# Side-chain edits in a minibinder for a bacterial SMI1/KNR4 family protein

The target was a bacterial SMI1/KNR4 family protein.

Target sequence: MTLEDFKQNFNDSITNELALFYDINEELGFENYSQGFGLYRDDKSGIATWSEDPDFLDKLMPFAQANGSGSMYVLWNNDQSKSLNELPVVIFGDEGGYHIVAKNIFEFMQLLTFDTEIYVDHEQVYFYKDEDDYEESEGLPEYKVWLKENFNLEPVDDTESILENAQETYKADFDKWVSKFYAED

Starting binder sequence: SRFRIMRLIYKLERLYAYLRKLRAMKEALRRAGELTPKLRRFFDKRIGQTFRDIQEAKAKLREAIRAAQ

Predicted structure:
Amino acid sequence: MTLEDFKQNFNDSITNELALFYDINEELGFENYSQGFGLYRDDKSGIATWSEDPDFLDKLMPFAQANGSGSMYVLWNNDQSKSLNELPVVIFGDEGGYHIVAKNIFEFMQLLTFDTEIYVDHEQVYFYKDEDDYEESEGLPEYKVWLKENFNLEPVDDTESILENAQETYKADFDKWVSKFYAED
Amino acid sequence: SRFRIMRLIYKLERLYAYLRKLRAMKEALRRAGELTPKLRRFFDKRIGQTFRDIQEAKAKLREAIRAAQ
Repeated sequence: MTLEDFKQNFNDSITNELALFYDINEELGFENYSQGFGLYRDDKSGIATWSEDPDFLDKLMPFAQANGSGSMYVLWNNDQSKSLNELPVVIFGDEGGYHIVAKNIFEFMQLLTFDTEIYVDHEQVYFYKDEDDYEESEGLPEYKVWLKENFNLEPVDDTESILENAQETYKADFDKWVSKFYAED
Repeated sequence: SRFRIMRLIYKLERLYAYLRKLRAMKEALRRAGELTPKLRRFFDKRIGQTFRDIQEAKAKLREAIRAAQ
């Protein structure tokens, strides 16, 4: 994937911070620094299975694989005055369910330091680490250094607080917005 | 149920594309002499899990189609 491919997710526009994220993803490798995760170029064919309404599709910018089963991370353009860096991150589950996961890309990048595959269904979203079964991703130490050097951000162990705070901030607005386009069968 | 069927079809397309990607990455590392025992275990585990996910999604798709009749 080229930078130009990745930029297509955001209508051919990108922030310096997202471009740095692309750089580290290409340097460390897809799924090699956070389990199940990698940046990709998306054509919106996955999100279109939720609604084909242009107003829905235009506000959602899928940009990354969330887990090996095919869930996706999406930026929600909830405020046209915000930069891409300020937009909330949403997960759409591969078999249904959607949840706010971070208030912005910076909190999101911190979540990735936990280095486990995100779980998602209609009811819940969470990260879990079974210390007896956990094996650290090869690129995680380098990703943590990169995060500190470029953004002065620390790794996180308390993913639940990030998820809960983001949901408290955005869930009501997102649910109301989505309900215009999507009705649960 | 139409959206559930569409999402399962999309999931299968994604899983097959992912399986091809994993096999290609593993082969590229093998050819370069960079397929360490740790990387071999990583790819074999992911390939195996992806194949199981494909079988599960096929079963769910068949059931979803049958339920819509």

Every structure and every effect on binding below was a computational prediction, not a measurement.

## Candidate 1: R46K

The edit modeled here was R46K, and it appeared to leave binding essentially unaffected. On the binder's second helix, R46 formed salt bridges with target E31 and E117, whereas lysine kept only the one to E117. Arginine's broad guanidinium group spans neighboring carboxylates more easily than lysine's amine, but a positive charge beside E117 seemed to suffice. The starting design remained the incumbent, the best so far.

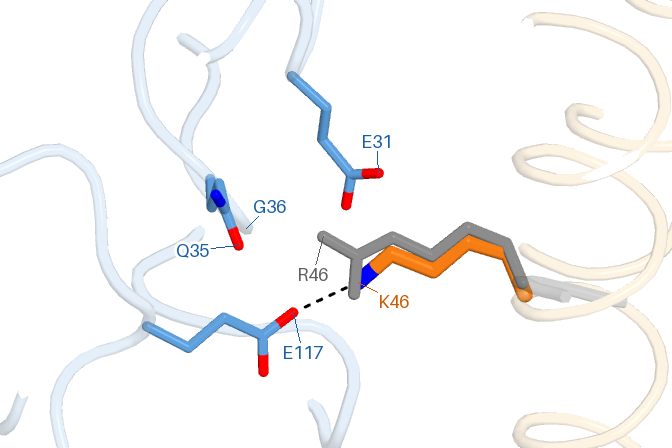
R46K near target E31 and E117, with the old side chain gray, the new one orange and target residues blue. These views use one predicted model apiece and draw its polar contacts as dashes; the discussion ignores those that don't recur across predictions.

## Candidate 2: F3L

Basically, F3L pushed predicted binding neither up nor down. Near the start of the binder's first helix, F3 rested against target T49 and W50, while the smaller leucine only grazed them. Since that packing could be lost without evident cost, the ring probably brought little net benefit. The edit was not kept.

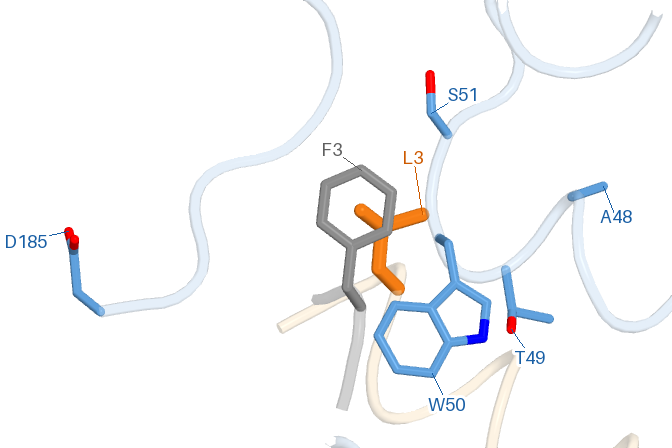
F3L beside target T49 and W50.

## Candidate 3: R14F

For R14F, the computed binding verdict was favorable. In the binder's first helix, R14 had made a hydrogen bond to target Q65. Phenylalanine gave up that bond and lay against both Q65 and the target loop of G68, S69 and G70. Glycines leave their backbone accessible to a flat ring, so the gain may have come from covering this loop, from removing a long charged side chain, or both. This candidate became the incumbent.

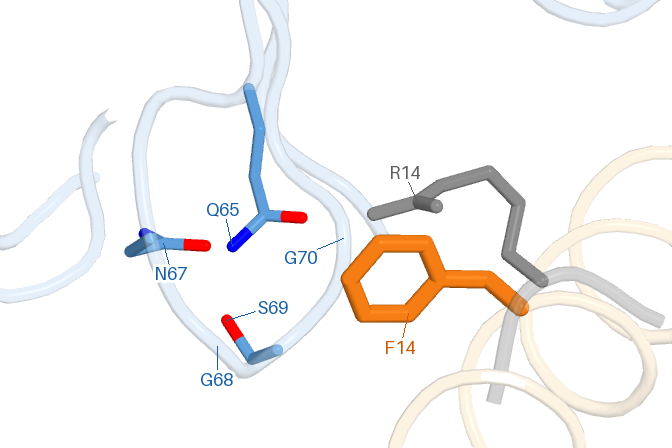
R14F with target Q65 and the loop from N67 to G70.

## Candidate 4: K11R

Compared with the incumbent, the binder carrying K11R showed a large loss of predicted affinity. K11, on the binder's first helix, had nestled against target D94 and E95 and formed salt bridges with both. With arginine, the binder could not be placed reliably on the target. The charge was unchanged, which suggested that this acidic loop also required lysine's slimmer shape. K11 stayed.

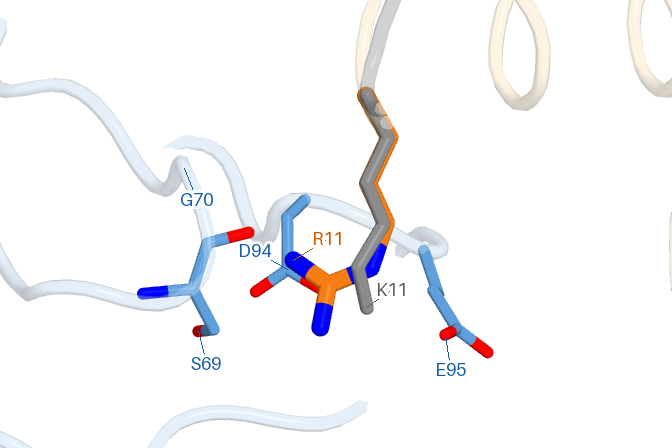
K11R laid onto the earlier design's pose, near target S69, D94 and E95.

## Candidate 5: Y10E

Y10E made predicted binding much weaker. The ring of Y10, on the binder's first helix, had covered target S45 and G46, and the glutamate variant had no dependable bound arrangement. The edit removed a broad packing surface and brought a negative charge toward an acidic target, with target D42 nearby. Either could have caused the loss, and the incumbent kept its tyrosine.

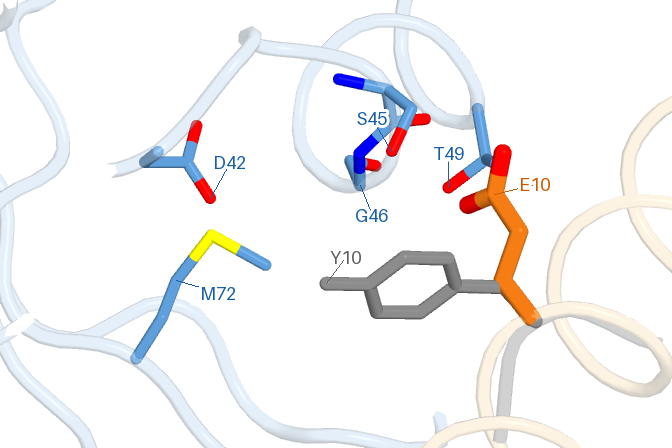
Y10E laid onto the earlier design's pose, near target D42, S45 and G46.

## Candidate 6: F14N

Under F14N, the binder's predicted affinity hardly moved. Asparagine still touched target S69 and G70 but lost the ring's contacts with Q65 and G68. Meanwhile, binder Y10 gained contact with target G70, and binder K11 with target S69. These neighbors may have compensated for the smaller side chain, implying that coverage of the loop mattered more than an aromatic ring as such. The incumbent retained F14.

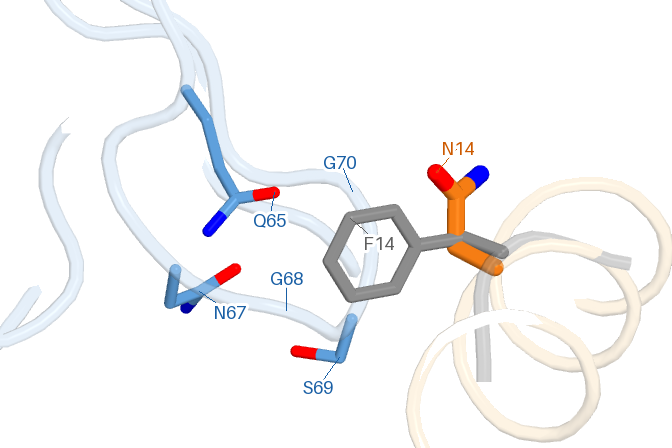
F14N with target Q65, G68, S69 and G70.

## Candidate 7: F14Y

When F14Y was modeled, it appeared to impair binding severely. Binder F14 had fitted against target Q65, G68, S69 and G70, yet one added hydroxyl left the complex without a trustworthy geometry. Polarity alone was an unlikely cause, since asparagine had been tolerated. More plausibly, the lengthened ring lacked room, or buried its hydroxyl without a partner. The edit was dropped.

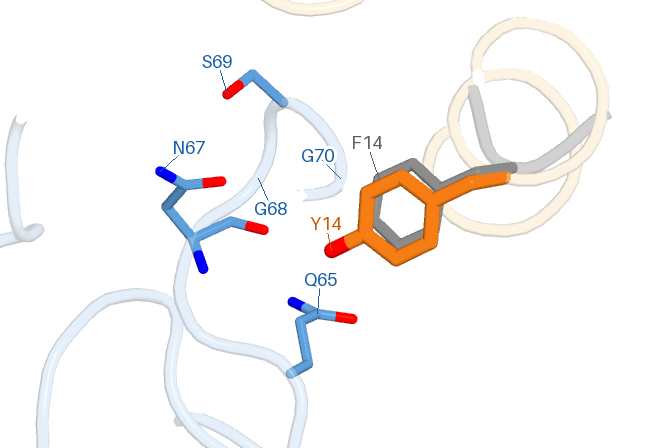
F14Y laid onto the earlier design's pose, with target Q65 and N67 to G70.

## Candidate 8: F3G

In short, F3G pushed predicted binding upward. In the incumbent, binder F3 leaned on target T49, which glycine scarcely reached. No new contact explained the improvement. Together with the neutral leucine result, it suggested that bulk here was dispensable, and glycine may have let the end of the helix settle more freely. F3G joined R14F in the incumbent.

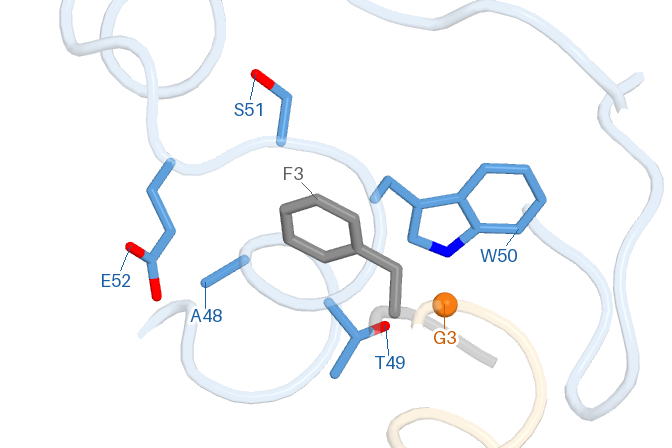
F3G beside target residues A48 to E52.

## Candidate 9: R46K

For R46K on the updated incumbent, the predicted binding verdict was neutral. As before, lysine preserved the binder's salt bridge to target E117 and lost the one to target E31. The edits on the first helix had apparently not made that lost bridge any more important. R46 was retained.

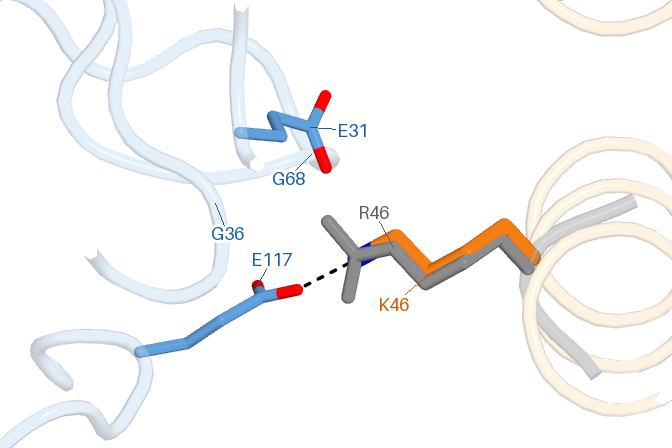
R46K with target E31, G36, G68 and E117.

## Candidate 10: K11R

Relative to the incumbent, the binder with K11R showed a steep fall in computed affinity. Binder K11 now touched target S69 in addition to its packing and salt bridges with D94 and E95. Arginine again yielded no credible placement of the binder. The same result in two backgrounds strengthened the inference that geometry mattered here alongside charge, and the edit was discarded.

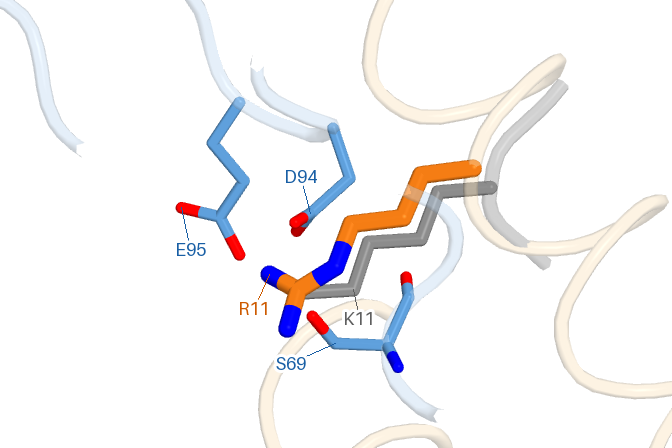
K11R superimposed on the earlier design's pose, beside target S69, D94 and E95.

## Candidate 11: Q49E

Q49E made modeled binding far weaker. Neither glutamine nor glutamate at this position on the binder's second helix had a persistent target contact, but the binder shifted on the target. Binder R7 lost its hydrogen bond to the backbone of target T49, binder F14 left target G68, and binder K45 lost a salt bridge to target D133.

The new negative charge may have been repelled by the acidic target, or may have drawn nearby basic side chains of the binder away from their partners. Neither effect would have required direct contact. Q49 stayed.

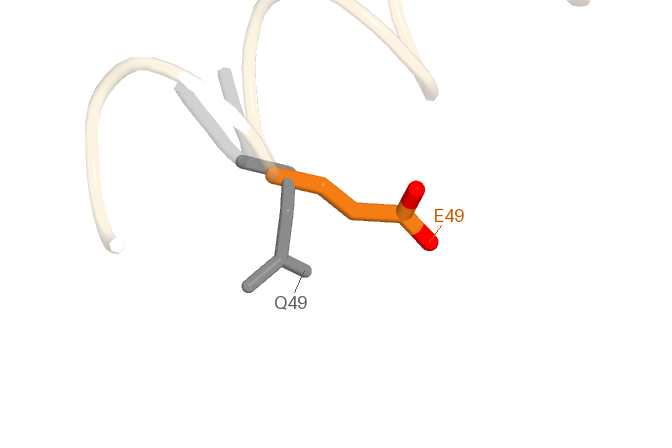
Q49E with the old binder laid onto the new pose and no target residue close enough to draw.

## Candidate 12: R46Y

Under R46Y, expected affinity moved sharply downward. Binder R46 had paired with target E31 and E117, whereas the tyrosine variant's position on the target was uncertain. An uncharged ring cannot form salt bridges. Given the tolerance for lysine, the likeliest requirement was a positive charge on a flexible side chain. The incumbent was unchanged.

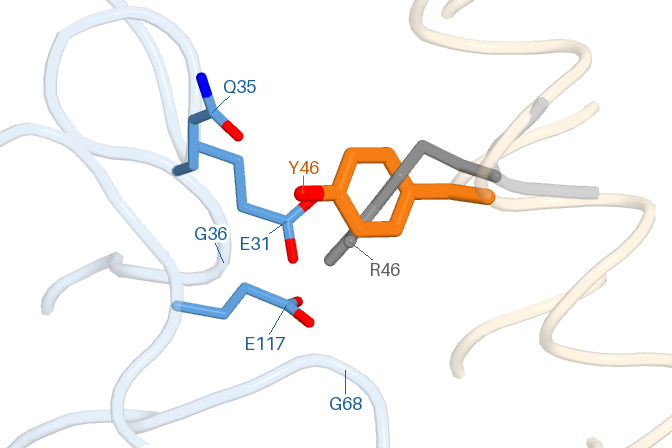
R46Y with target E31, Q35 and E117.

## Candidate 13: L39R

This candidate carried L39R, which appeared to enhance modeled binding. On the binder's second helix, L39 had only brushed target N32 and E138. Arginine lay against E138 and formed a salt bridge with it. Its greater reach and complementary charge probably turned a marginal position into a useful contact. L39R was carried forward, making the incumbent F3G+R14F+L39R.

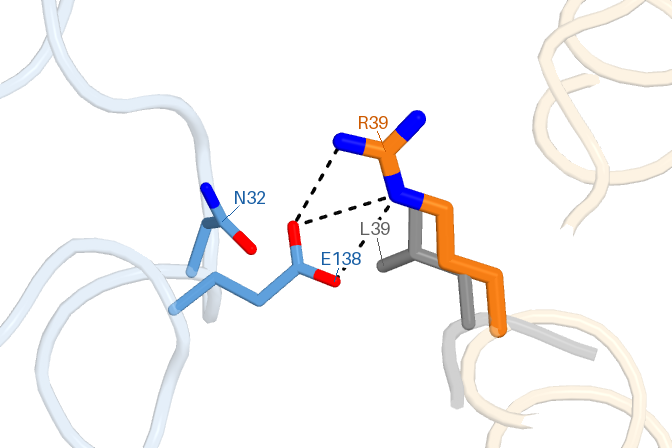
L39R beside target N32 and E138.

## Candidate 14: F51L

With F51L, the verdict on predicted binding was favorable. Position 51, on the binder's second helix, made no lasting contact with the target before or after the edit. Elsewhere, binder R46 gained packing against its salt-bridge partner, target E117. A smaller hydrophobic residue may have adjusted how the binder's helices sat together, although the contacts did not establish a mechanism. F51L entered the incumbent.

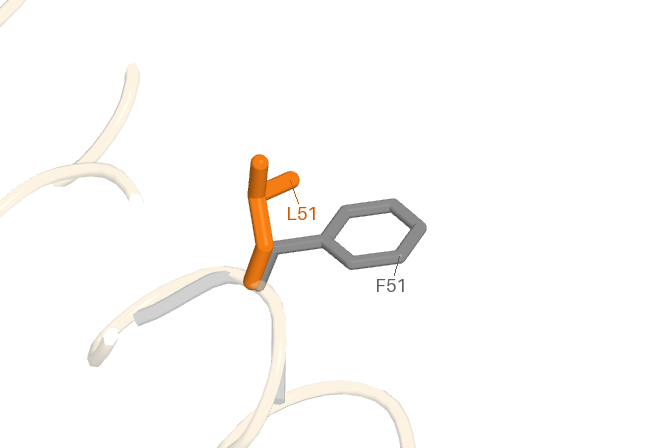
F51L, with no target residue near enough to be drawn.

## Candidate 15: K11Y

Set against the incumbent, the binder carrying K11Y showed a major loss of predicted affinity. Binder K11 had contacted target S69 and paired with D94 and E95, and no convincing complex emerged with tyrosine. The edit removed the charge and added bulk. Taken with the arginine results, this pointed to a site suited to a narrow, positively charged side chain. Lysine was kept.

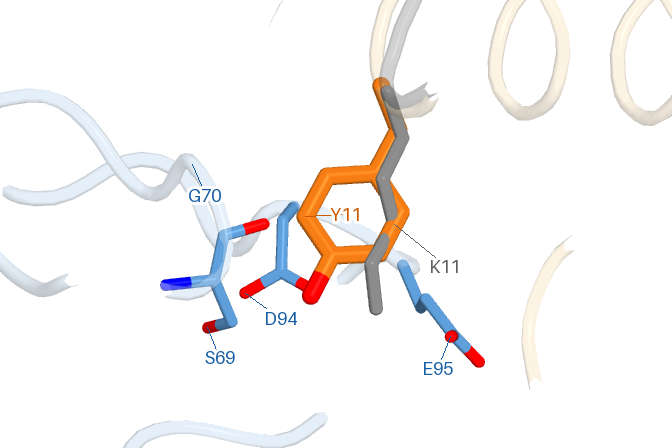
K11Y laid onto the earlier design's pose, near target S69, G70, D94 and E95.

## Candidate 16: R46K

R46K made computed binding no different to speak of. Lysine held the salt bridge to target E117, but gave up arginine's packing there and the bridge to target E31. Binder K38 also lost its packing against target E138. Despite these losses, the charge pair with E117 again seemed sufficient. The incumbent stood, with R46.

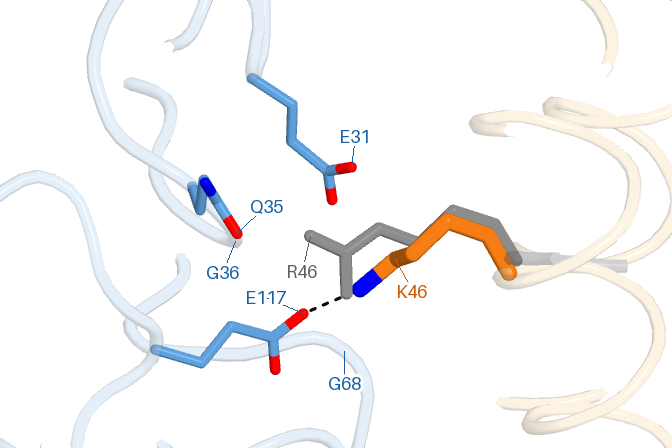
R46K among target E31, Q35, G36, G68 and E117.

## Candidate 17: R7N

Under R7N, the binder's predicted affinity dropped a long way. From the binder's first helix, R7 had rested on target T49 and W50 and made hydrogen bonds to the T49 backbone and to target Y182. The asparagine variant had no well-defined binding mode. Although asparagine can form hydrogen bonds, it was probably too short to span these partners, and it also lacked the positive charge. The edit was not adopted.

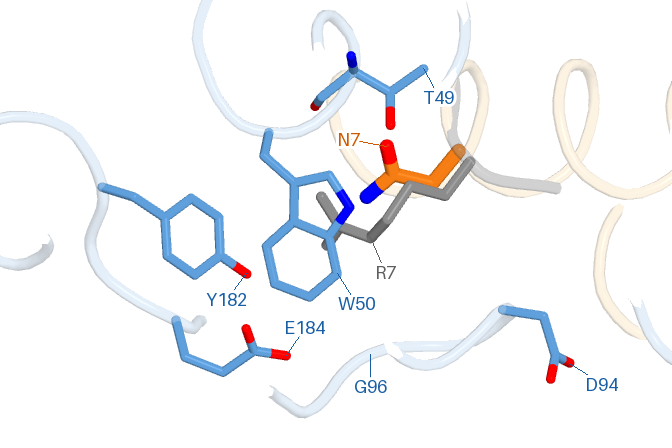
R7N laid onto the earlier design's pose, near target T49, W50 and Y182.

## The design carrying F3G+R14F+L39R+F51L

The best design overall was F3G+R14F+L39R+F51L. Its predicted binding ranked far above that of the starting binder, and its interface was modeled with confidence.

Final binder sequence: SRGRIMRLIYKLEFLYAYLRKLRAMKEALRRAGELTPKRRRFFDKRIGQTLRDIQEAKAKLREAIRAAQ

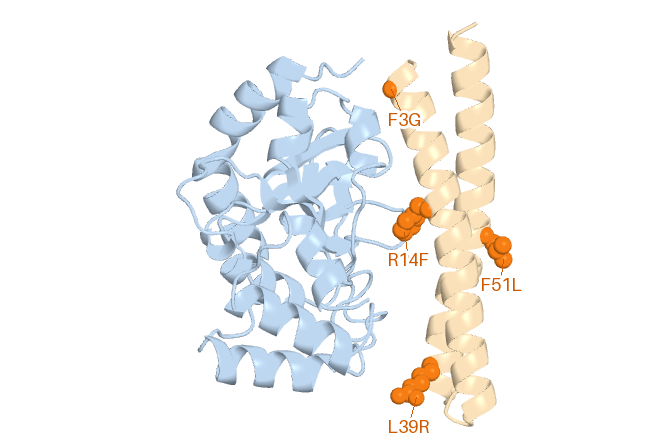
The whole final complex, with the target pale blue, the binder pale orange and the side chains that differ from the start as orange spheres.

## What this target wanted from a binder

The predictions favored a binder that met the target's acidic residues with positive charges and packed closely over its serines and glycines. On the binder's first helix, that meant arginine at position 7 for target T49, W50 and Y182, tyrosine at 10 over target S45 and G46, and lysine at 11 against target D94 and E95. Binder position 14 did best when it touched the target loop at S69 and G70, with phenylalanine and asparagine about equal.

On the binder's second helix, the predictions favored arginine at 39 for target E138, and either arginine or lysine at 46 for target E117. Glycine at binder position 3 and leucine at 51 were each preferred to phenylalanine, probably for indirect reasons.

The binder edits to avoid, by these predictions, were shortening R7 to asparagine, replacing K11 with tyrosine or even arginine, and placing tyrosine at 14 or 46. Glutamate was strongly disfavored at both 10 and 49, even though position 49 had no stable contact with the target.